# Mutational analysis of a minibinder against a bacterial DUF4433 domain-containing protein

The binder covers a surface of a bacterial DUF4433 domain-containing protein that is built from several helices, short stretches of strand and the loops between them. Aromatic, polar and charged side chains all line this surface, and the 93-residue minibinder lays its first helix across it.

Target sequence: MNVTEVIAGRGIEEVLHFTTNHGLTGILRTGAIMSRKRLPDEDRLVYIFEPNAKYRRDIEWLNYVNLSISDINWSFFNIAANKWYKGTEKWWCILSFRPEIMEHEGVIFSTTNNKYDACKREAGYSGLEALFGSPIIEYDSGDIAIRGTNHLSNRPTSNQAEVLYPKKLSIDFLQKIYVRHEEELDALAGIFEFLSIPPVNVELAPGRFLGEQHQ

Starting binder sequence: GKTKEEYEDEMLIDFLINEAYNRLMGLVVMDKPLTDEQIEAAKEDLSLIVEGIKPIDKEEGEEVEELRNVVYEELPRRDIPKALLKVLEKIGY

Folding the sequences together gives this model.
């Protein structure tokens, strides 16, 4: 068994990344979702992240792009949308990538949020298959995800499961962009024109921003 | 281990920095001078990162206020990539 066979057997059609129109503009200009450049440990400001300084913020994973399989991480999307982006001009979009990117060299799968101590991380077939096991411990032993009878085959057991893509993810594999509101269709068409790039398929899909609520 | 709230704050800060990083890298790879609108948008992204930091003591609060001054008052218009690196260094990225 290999990653290709898991993708086909489970009917996985997309790997997702959510961003704002501001992040999207940068991604389209560079041609990739960029992961952060790693800084030396001695350059970090310990005081700003004091609760996190003990754990070194898991710096090995900063050089990875975080993606979701089939659904976005709905709980984190709500945190990002409600706590940070109160501005009048910002809007959300979901970038849909061809699932073959999961076959690429250096890709790692995390059974839950990669920041949680409970996550299991592994590359390859066994790593991807582990995301569909049951039960999955998410945050701790009291926070367990299971596969019920209605759990779709192409959804990981935990909605917080991640695909960790090394360094940068080329938009050559970008197949579709989802937006929430009709006016965002026109805005995105304008971005393609302004940047002088070929348009990507754009779909109005407010339900995609709700995560596990659709089948 | 961390509380869920501590993880959530960490995830949000990482997300905001990644958003700013991707947007600003888009500006860095351009062969053309930045427009005033692009410069102001970059300053907004930097200020959002700084304002998203939750200082935990007085010393950290003073450092965050210093970063705000850099972004709002001192930053030369054409040094946005340098300013991004300076902010990232101050907050440990």
């Amino acid at each position: 068994m290999n990653v290709t066979e898991v993708i086909a057997g489970r009917g996985i059609e997309e790997v997702l990344h959510f961003t704002t129109n501001h992040g999207l503009t940068g991604i389209l200009r560079t041609g990739a979702i960029m992961s952060r450049k790693r800084l030396p440990d001695e350059d970090r400001l310990v005081y700003i992240f004091e609760p996190n300084a003990k754990y070194r913020r898991d710096i090995e994973w900063l050089n990875y792009v975080n993606l979701s399989i089939s659904d976005i991480n709905w709980s984190f999307f709500n945190i990002a949308a409600n706590k940070w982006y109160k501005g009048t001009e910002k809007w959300w979009c979901i970038l849909s990538f061809r699932p073959e990117i999961m076959e690429h060299e250096g890709v790692i799968f995390s059974t839950t949020n990669n920041k949680y101590d409970a996550c299991k991380r592994e590359a390859g077939y066994s790593g991807l298959e582990a995301l569909f096991g049951s039960p999955i411990i998410e945050y701790d032993s009291g926070d367990i995800a299971i596969r019920g009878t209605n759990h779709l085959s192409n959804r990981p057991t935990s909605n917080q499961a991640e695909v960790l893509y090394p360094k940068k993810l080329s938009i050559d594999f970008l197949q579709k962009i989802y937006v929430r509101h009709e006016e965002e269709l026109d805005a995105l068409a304008g971005i393609f024109e302004f940047l002088s790039i070929p348009p990507v398929n754009v779909e109005l899909a407010p339900g995609r921003f709700l995560g596990e609520q659709h089948q | 281990g961390k509380t869920k709230e501590e993880y959530e704050d960490e995830m949000l800060i990482d997300f905001l920095i990644n958003e700013a990083y991707n947007r600003l890298m888009g500006l860095v790879v351009m062969d053309k001078p930045l427009t005033d609108e692009q410069i102001e948008a970059a300053k907004e992204d930097l200020s959002l990162i700084v304002e998203g930091i939750k200082p935990i003591d007085k010393e950290e609060g003073e450092e965050v206020e210093e970063l705000r001054n850099v972004v709002y008052e001192e930053l030369p218009r054409r040094d946005i990539p340098k300013a991004l690196l300076k902010v990232l260094e101050k907050i440990g990225y």

All structures here are predicted, and every outcome is computed from their interfaces rather than measured. Each design adds several binder mutations to the baseline, the best design up to that point.

## E10D, M11Q, R23A and G26E

With E10D, M11Q, R23A and G26E, the design scores below the starting baseline. Binder Asp10 and Glu26 form salt bridges with target Arg57 and Arg29, and Gln11 hydrogen-bonds to target Asn113. However, Ala23 largely gives up the arginine's contact with target His22, and binder Met30 leaves Arg29 as the binder moves. The new polar pairs may not repay the lost packing.

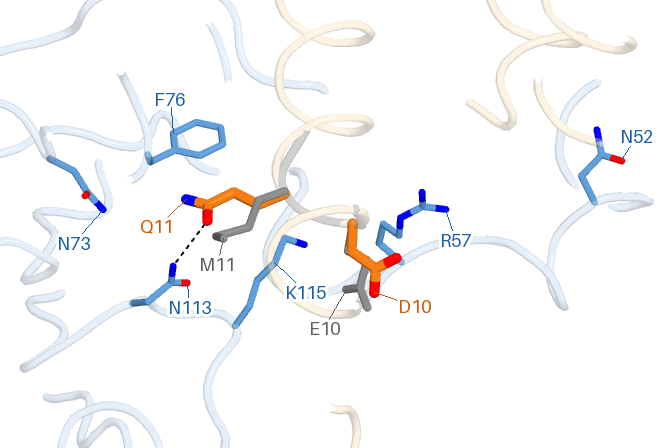
M11Q and E10D near target Arg57, Phe76, Asn113 and Lys115, with old side chains in gray, new ones in orange and target residues in blue. Here and below, any dashes link polar atoms that lie close in one sampled model; the description keeps to bonds found in a majority of the models.

## E10L, F15I and N22F

Combining E10L, F15I and N22F makes the modelled interface deteriorate sharply. No reliable placement emerges, so only the former contacts offer clues. Binder Phe15 sits among target Phe18, Phe76 and Trp92, which a smaller isoleucine may fit poorly. Phenylalanine at 22 also lacks the amide with which asparagine can hydrogen-bond to the backbone of target Met34.

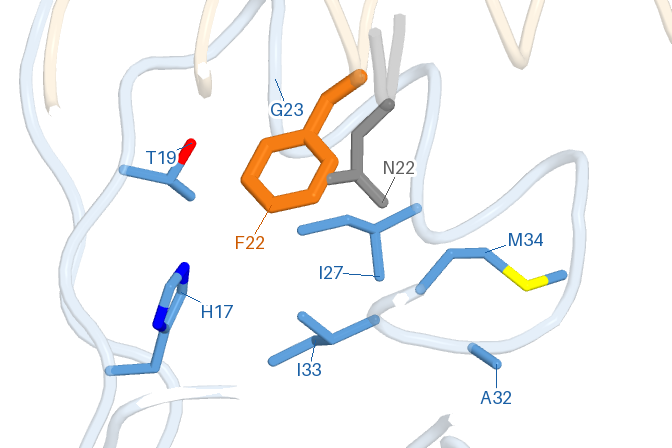
N22F beside target Ile27, Ile33 and Met34.

## L16M, N22Q, R23F and K90E

The design carrying L16M, N22Q, R23F and K90E scores level with the baseline and is not retained. Binder Met16 and Phe23 preserve contacts with target Trp84 and His22. The longer Gln22 keeps the hydrogen bond to target Met34 and additionally reaches Gly23 and Ile33, while binder Glu90 makes no lasting contact.

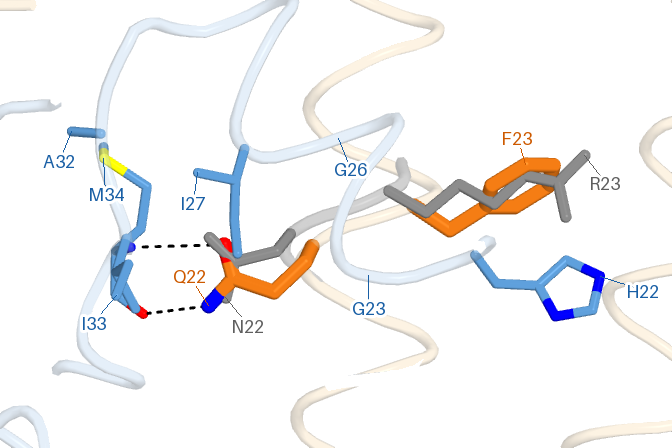
N22Q and R23F with target His22, Gly23, Ile27 and Met34.

## E10V, I13E and E44V

After E10V, I13E and E44V, predicted affinity is essentially unchanged, and the baseline stands. Binder Val10 meets target Lys115 as the glutamate does, suggesting that this contact needs no negative charge. Binder positions 13 and 44 contribute little before or after.

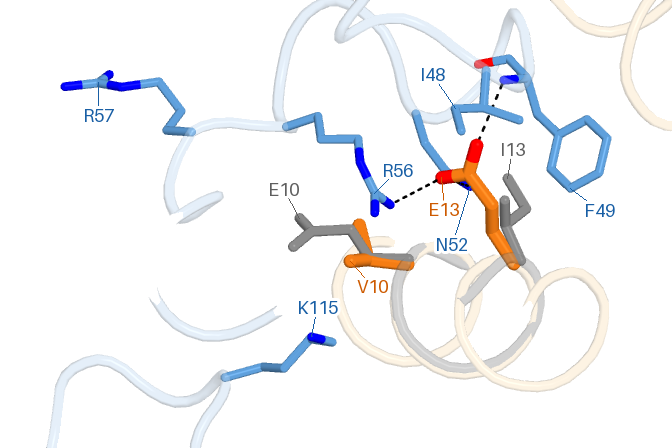
E10V and I13E near target Phe49, Arg57 and Lys115.

## L12M, L67V and K86E

The set L12M, L67V and K86E is computed to be favorable and becomes the baseline. Binder Leu12 contacts target Ala80 and Lys83, whereas flexible Met12 reaches Phe76, Ala80, Trp84 and Tyr85. The binder resettles, bringing its Phe15 against Tyr85 while its Asp9 and Asp14 lose salt bridges to target Lys83 and Arg36. Since positions 67 and 86 lie off the interface, better aromatic packing by Met12 is a plausible cause, though it is not tested alone.

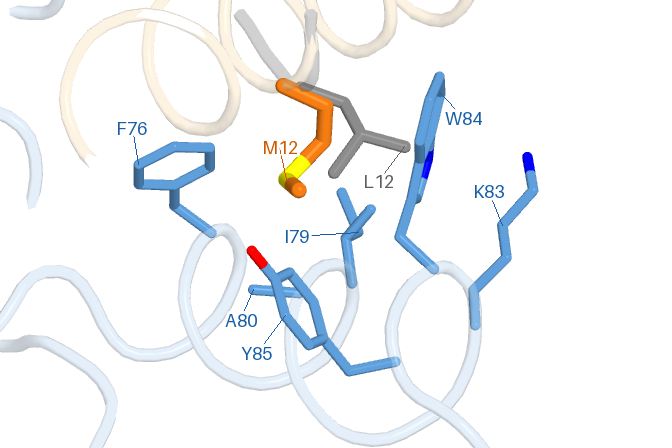
L12M among target Phe76, Ala80, Trp84 and Tyr85.

## E6I, G26N and V29L

Introducing E6I, G26N and V29L decreases predicted affinity greatly. The complex cannot be modelled with confidence. In the baseline, binder Gly26 and Val29 lie by target Arg29 and Thr30, and position 6 is free of stable contacts. Larger side chains at 26 and 29 may crowd this edge.

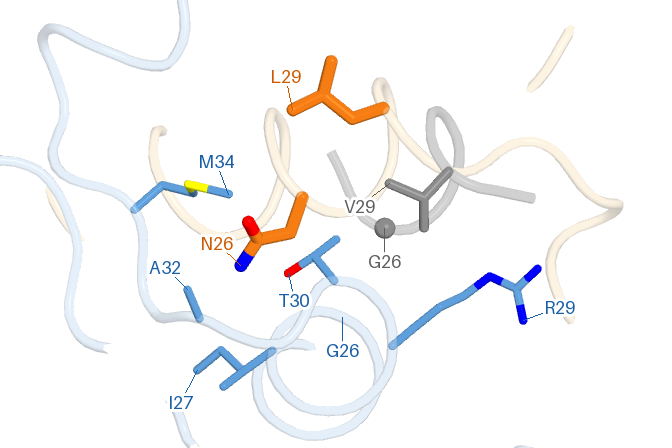
G26N and V29L opposite target Gly26, Arg29 and Thr30.

## D9N, L16A, N22Q and G52V

D9N, L16A, N22Q and G52V together perform on a par with the baseline in silico and are set aside. Binder Ala16 loses most of the leucine's contact with target Trp84 and Tyr85, while Asn9 stays against Trp84 and Val52 remains uninvolved. Binder Gln22 again reaches target Gly23, and Asp14 regains target Arg36, so gains may offset losses.

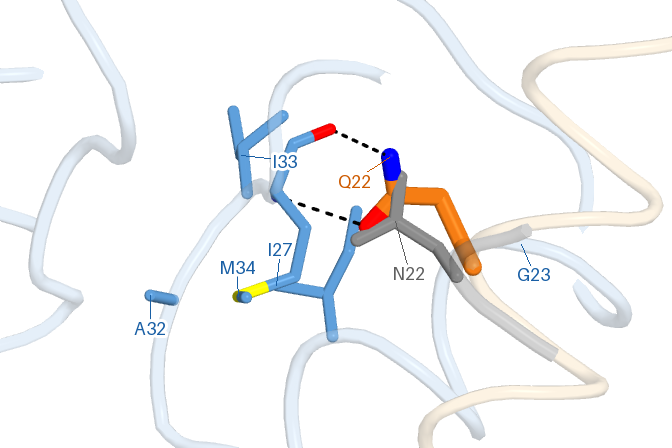
N22Q beside target Gly23, Ile27 and Met34.

## D14E, Y21K and M25E

With D14E, Y21K and M25E, the design scores far below the baseline. Binder Glu14 bridges both target Arg36 and Lys115. Lys21, however, exchanges the tyrosine's broad contact with target Met34, Ser35 and Arg36 for a hydrogen bond to the Lys37 backbone, and Glu25 only grazes Met34. Stripping nonpolar cover from that methionine probably outweighs the added charge pairing.

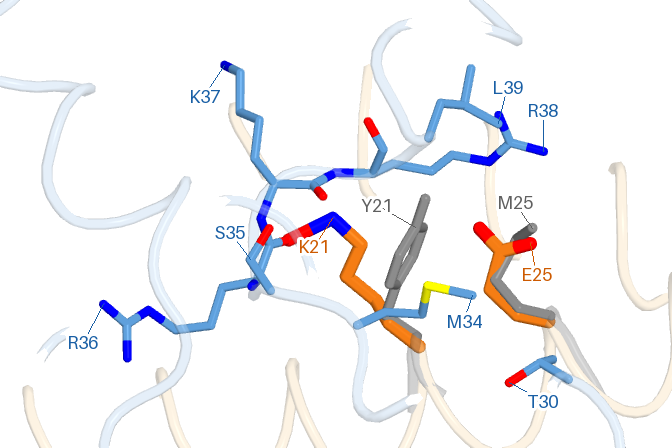
Y21K and M25E near target Met34, Ser35, Arg36 and Lys37.

## D9A, M12I and L88Y

The mutations D9A, M12I and L88Y leave the modelled interface about as good as before and are not kept. Binder Ile12 retains target Phe76, Ala80 and Trp84 and trades Tyr85 for Ile79, so another hydrophobic shape appears acceptable here. Binder Ala9 releases Trp84, and Tyr88 finds no regular partner.

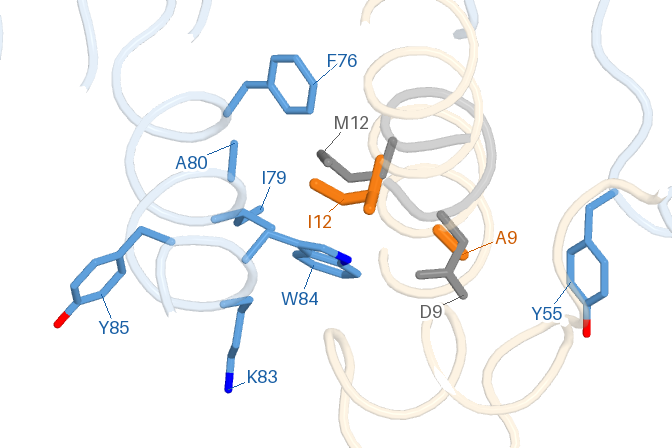
M12I and D9A near target Phe76, Ile79, Ala80 and Trp84.

## Y21A, G26H, E51K and G52N

The combination of Y21A, G26H, E51K and G52N underperforms markedly in silico. Binder Ala21 loses all of the tyrosine's contacts, and Asn22 no longer rests against target Met34. Binder His26 gains a hydrogen bond to target Arg29, while positions 51 and 52 stay clear. The missing ring and added bulk at 26 are both plausible causes.

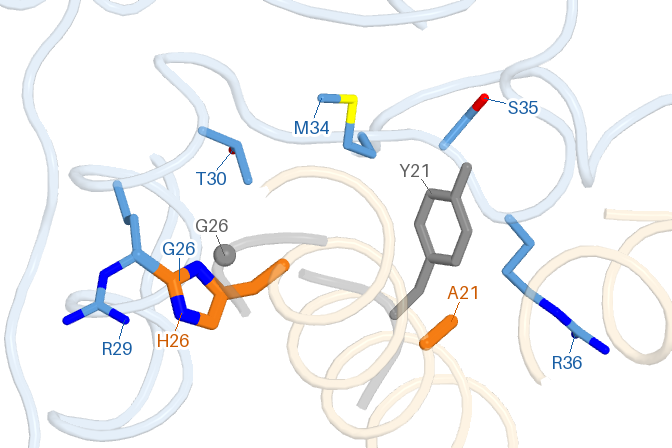
Y21A and G26H with target Arg29, Met34, Ser35 and Arg36.

## D9L, I13S, L16R and E51N

For D9L, I13S, L16R and E51N, predicted affinity holds roughly steady, so the baseline remains. Binder Leu9 and Arg16 keep their predecessors' contacts with target Trp84, and Arg16 also keeps Tyr85, presumably through its long aliphatic stem. Binder Ser13 loses Trp84, but Glu8 gains a hydrogen bond to it and a salt bridge to target Lys83.

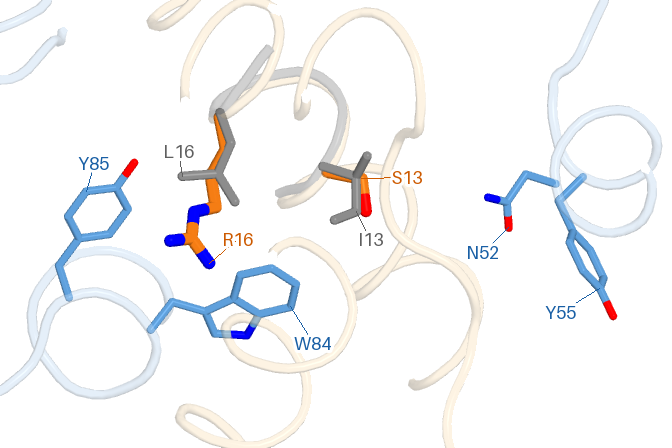
L16R and I13S beside target Trp84 and Tyr85.

## F15K, V29Y and M30W

Together, F15K, V29Y and M30W are computed to be unfavorable. Binder Lys15 hydrogen-bonds to the backbone of target Phe18 but loses Tyr85 and Trp92, placing a charge in aromatic surroundings that likely suit it poorly. Binder Tyr29 trades packing for a backbone hydrogen bond to target Arg29, and Trp30 extends to target Phe194 and Leu195.

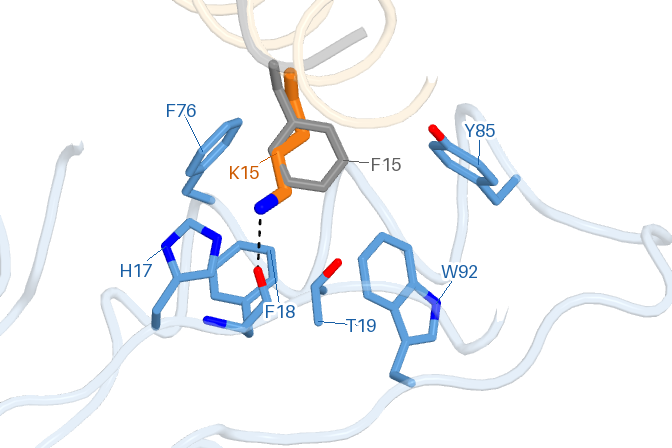
F15K among target Phe18, Phe76, Tyr85 and Trp92.

## K2Y, F15M, E51N and E89R

Under K2Y, F15M, E51N and E89R, the modelled interface deteriorates substantially. Binder Met15 keeps much of the phenylalanine's environment but misses target Tyr85. Tyr2 loses the backbone hydrogen bond to target Tyr139, binder Tyr7 also leaves Tyr139, and binder Lys4 parts from target Asp143. Positions 51 and 89 make no stable contact, so the rearranged N-terminus or the absent ring at 15 may be responsible.

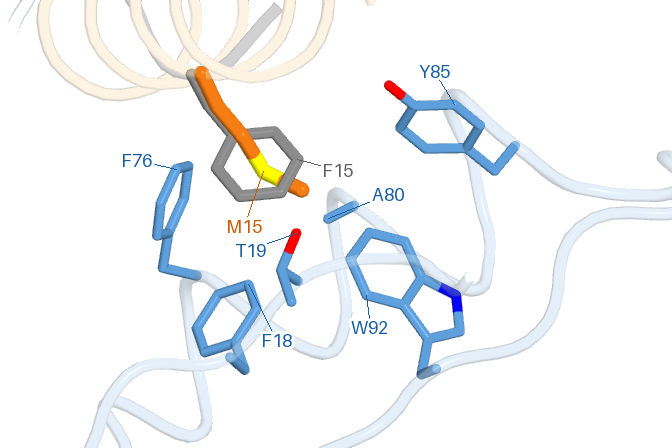
F15M among target Phe18, Phe76, Tyr85 and Trp92.

## E19K, Y21F, M30E and L88E

Predicted affinity for the design with E19K, Y21F, M30E and L88E decreases steeply. Binder Glu19 hydrogen-bonds to target Thr19 and Thr20, including the Thr20 backbone, and lysine makes none of these bonds. Binder Phe21 retains and extends the tyrosine's contacts, and Glu30 pairs with target Arg29. Loss of the glutamate's acceptor network is therefore the likeliest explanation.

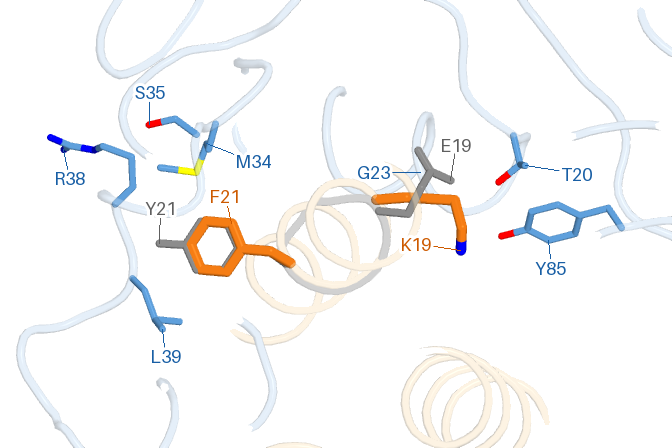
Y21F and E19K near target Thr20, Met34, Arg38 and Tyr85.

## L16K, N22Q, R23F and K90E

With L16K, N22Q, R23F and K90E, the design scores above the baseline and replaces it. Binder Lys16 lies along target Trp84 and Tyr85, like leucine, and adds a hydrogen bond to the Trp84 backbone. Binder Gln22 adds target Gly23, Phe23 keeps target His22, and Glu8 engages target Lys83 and Trp84, although Met12 loses target Phe76 and Ala80. The earlier set with Met16 is neutral, which hints at a role for lysine, but its different baseline prevents firm attribution.

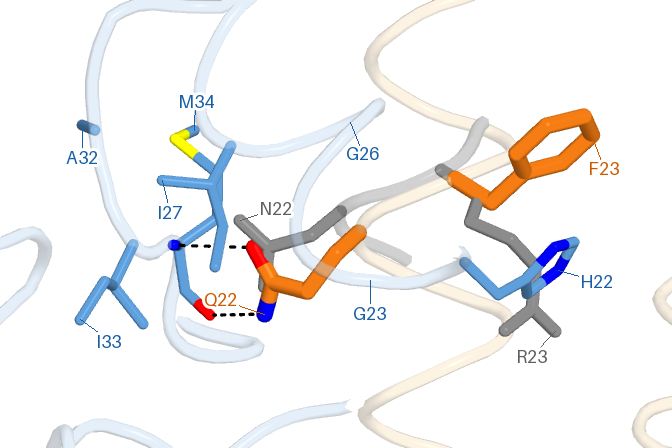
N22Q and R23F with target His22, Gly23, Ile27 and Met34.

## K4I, N69D and L88K

The design with K4I, N69D and L88K underperforms in silico and is dropped. Binder Ile4 cannot form the lysine's salt bridge to target Asp143 and scarcely reaches Tyr139. Binder Glu8 also loses target Lys83 and Trp84. With positions 69 and 88 out of contact, a loosened start of the first helix is a reasonable inference.

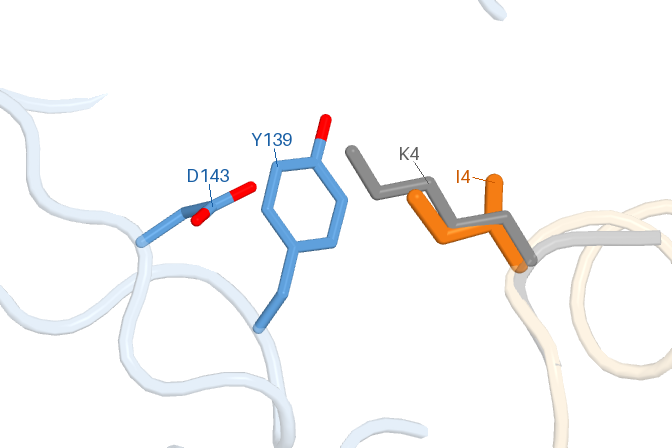
K4I beside target Tyr139 and Asp143.

## The final design and what the target favors

The best design carries L12M, L16K, N22Q, R23F, L67V, K86E and K90E. It scores above the start and has a confidently predicted interface.

Final binder sequence: GKTKEEYEDEMMIDFKINEAYQFLMGLVVMDKPLTDEQIEAAKEDLSLIVEGIKPIDKEEGEEVEEVRNVVYEELPRRDIPKALLEVLEEIGY

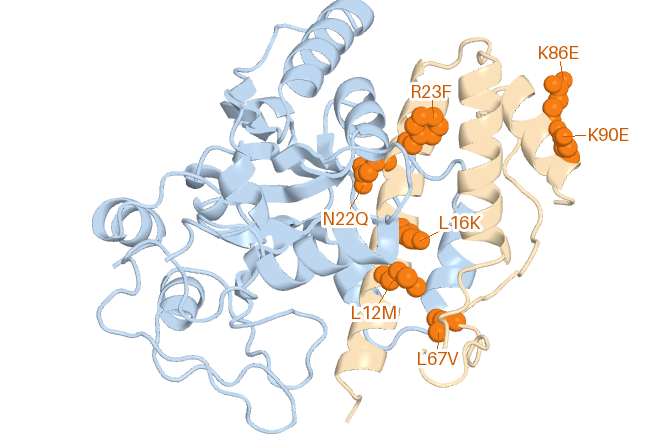
The final complex, with the target in pale blue, the binder in pale orange and side chains that differ from the start as orange spheres.

The predictions favor an interface carried by the binder's first helix, although the grouped mutations make each preference an inference. At its center, they favor phenylalanine at 15 within the target's cluster of Phe18, Phe76, Trp84, Tyr85 and Trp92, supported by a hydrophobic residue at 12. Glutamate at 19 suits target Thr19 and Thr20, while tyrosine at 21 and an amide at 22 suit the region around target Met34. Lysine at 4 complements target Asp143. Position 16 tolerates varied side chains, with lysine adding a backbone hydrogen bond, and positions 9 and 13 also appear permissive.

The predictions argue against replacing Phe15, removing the ring at 21, reversing the charge at 19, or enlarging binder Gly26 and Val29. Additional salt bridges do not appear to compensate for losing the central packing and hydrogen bonds.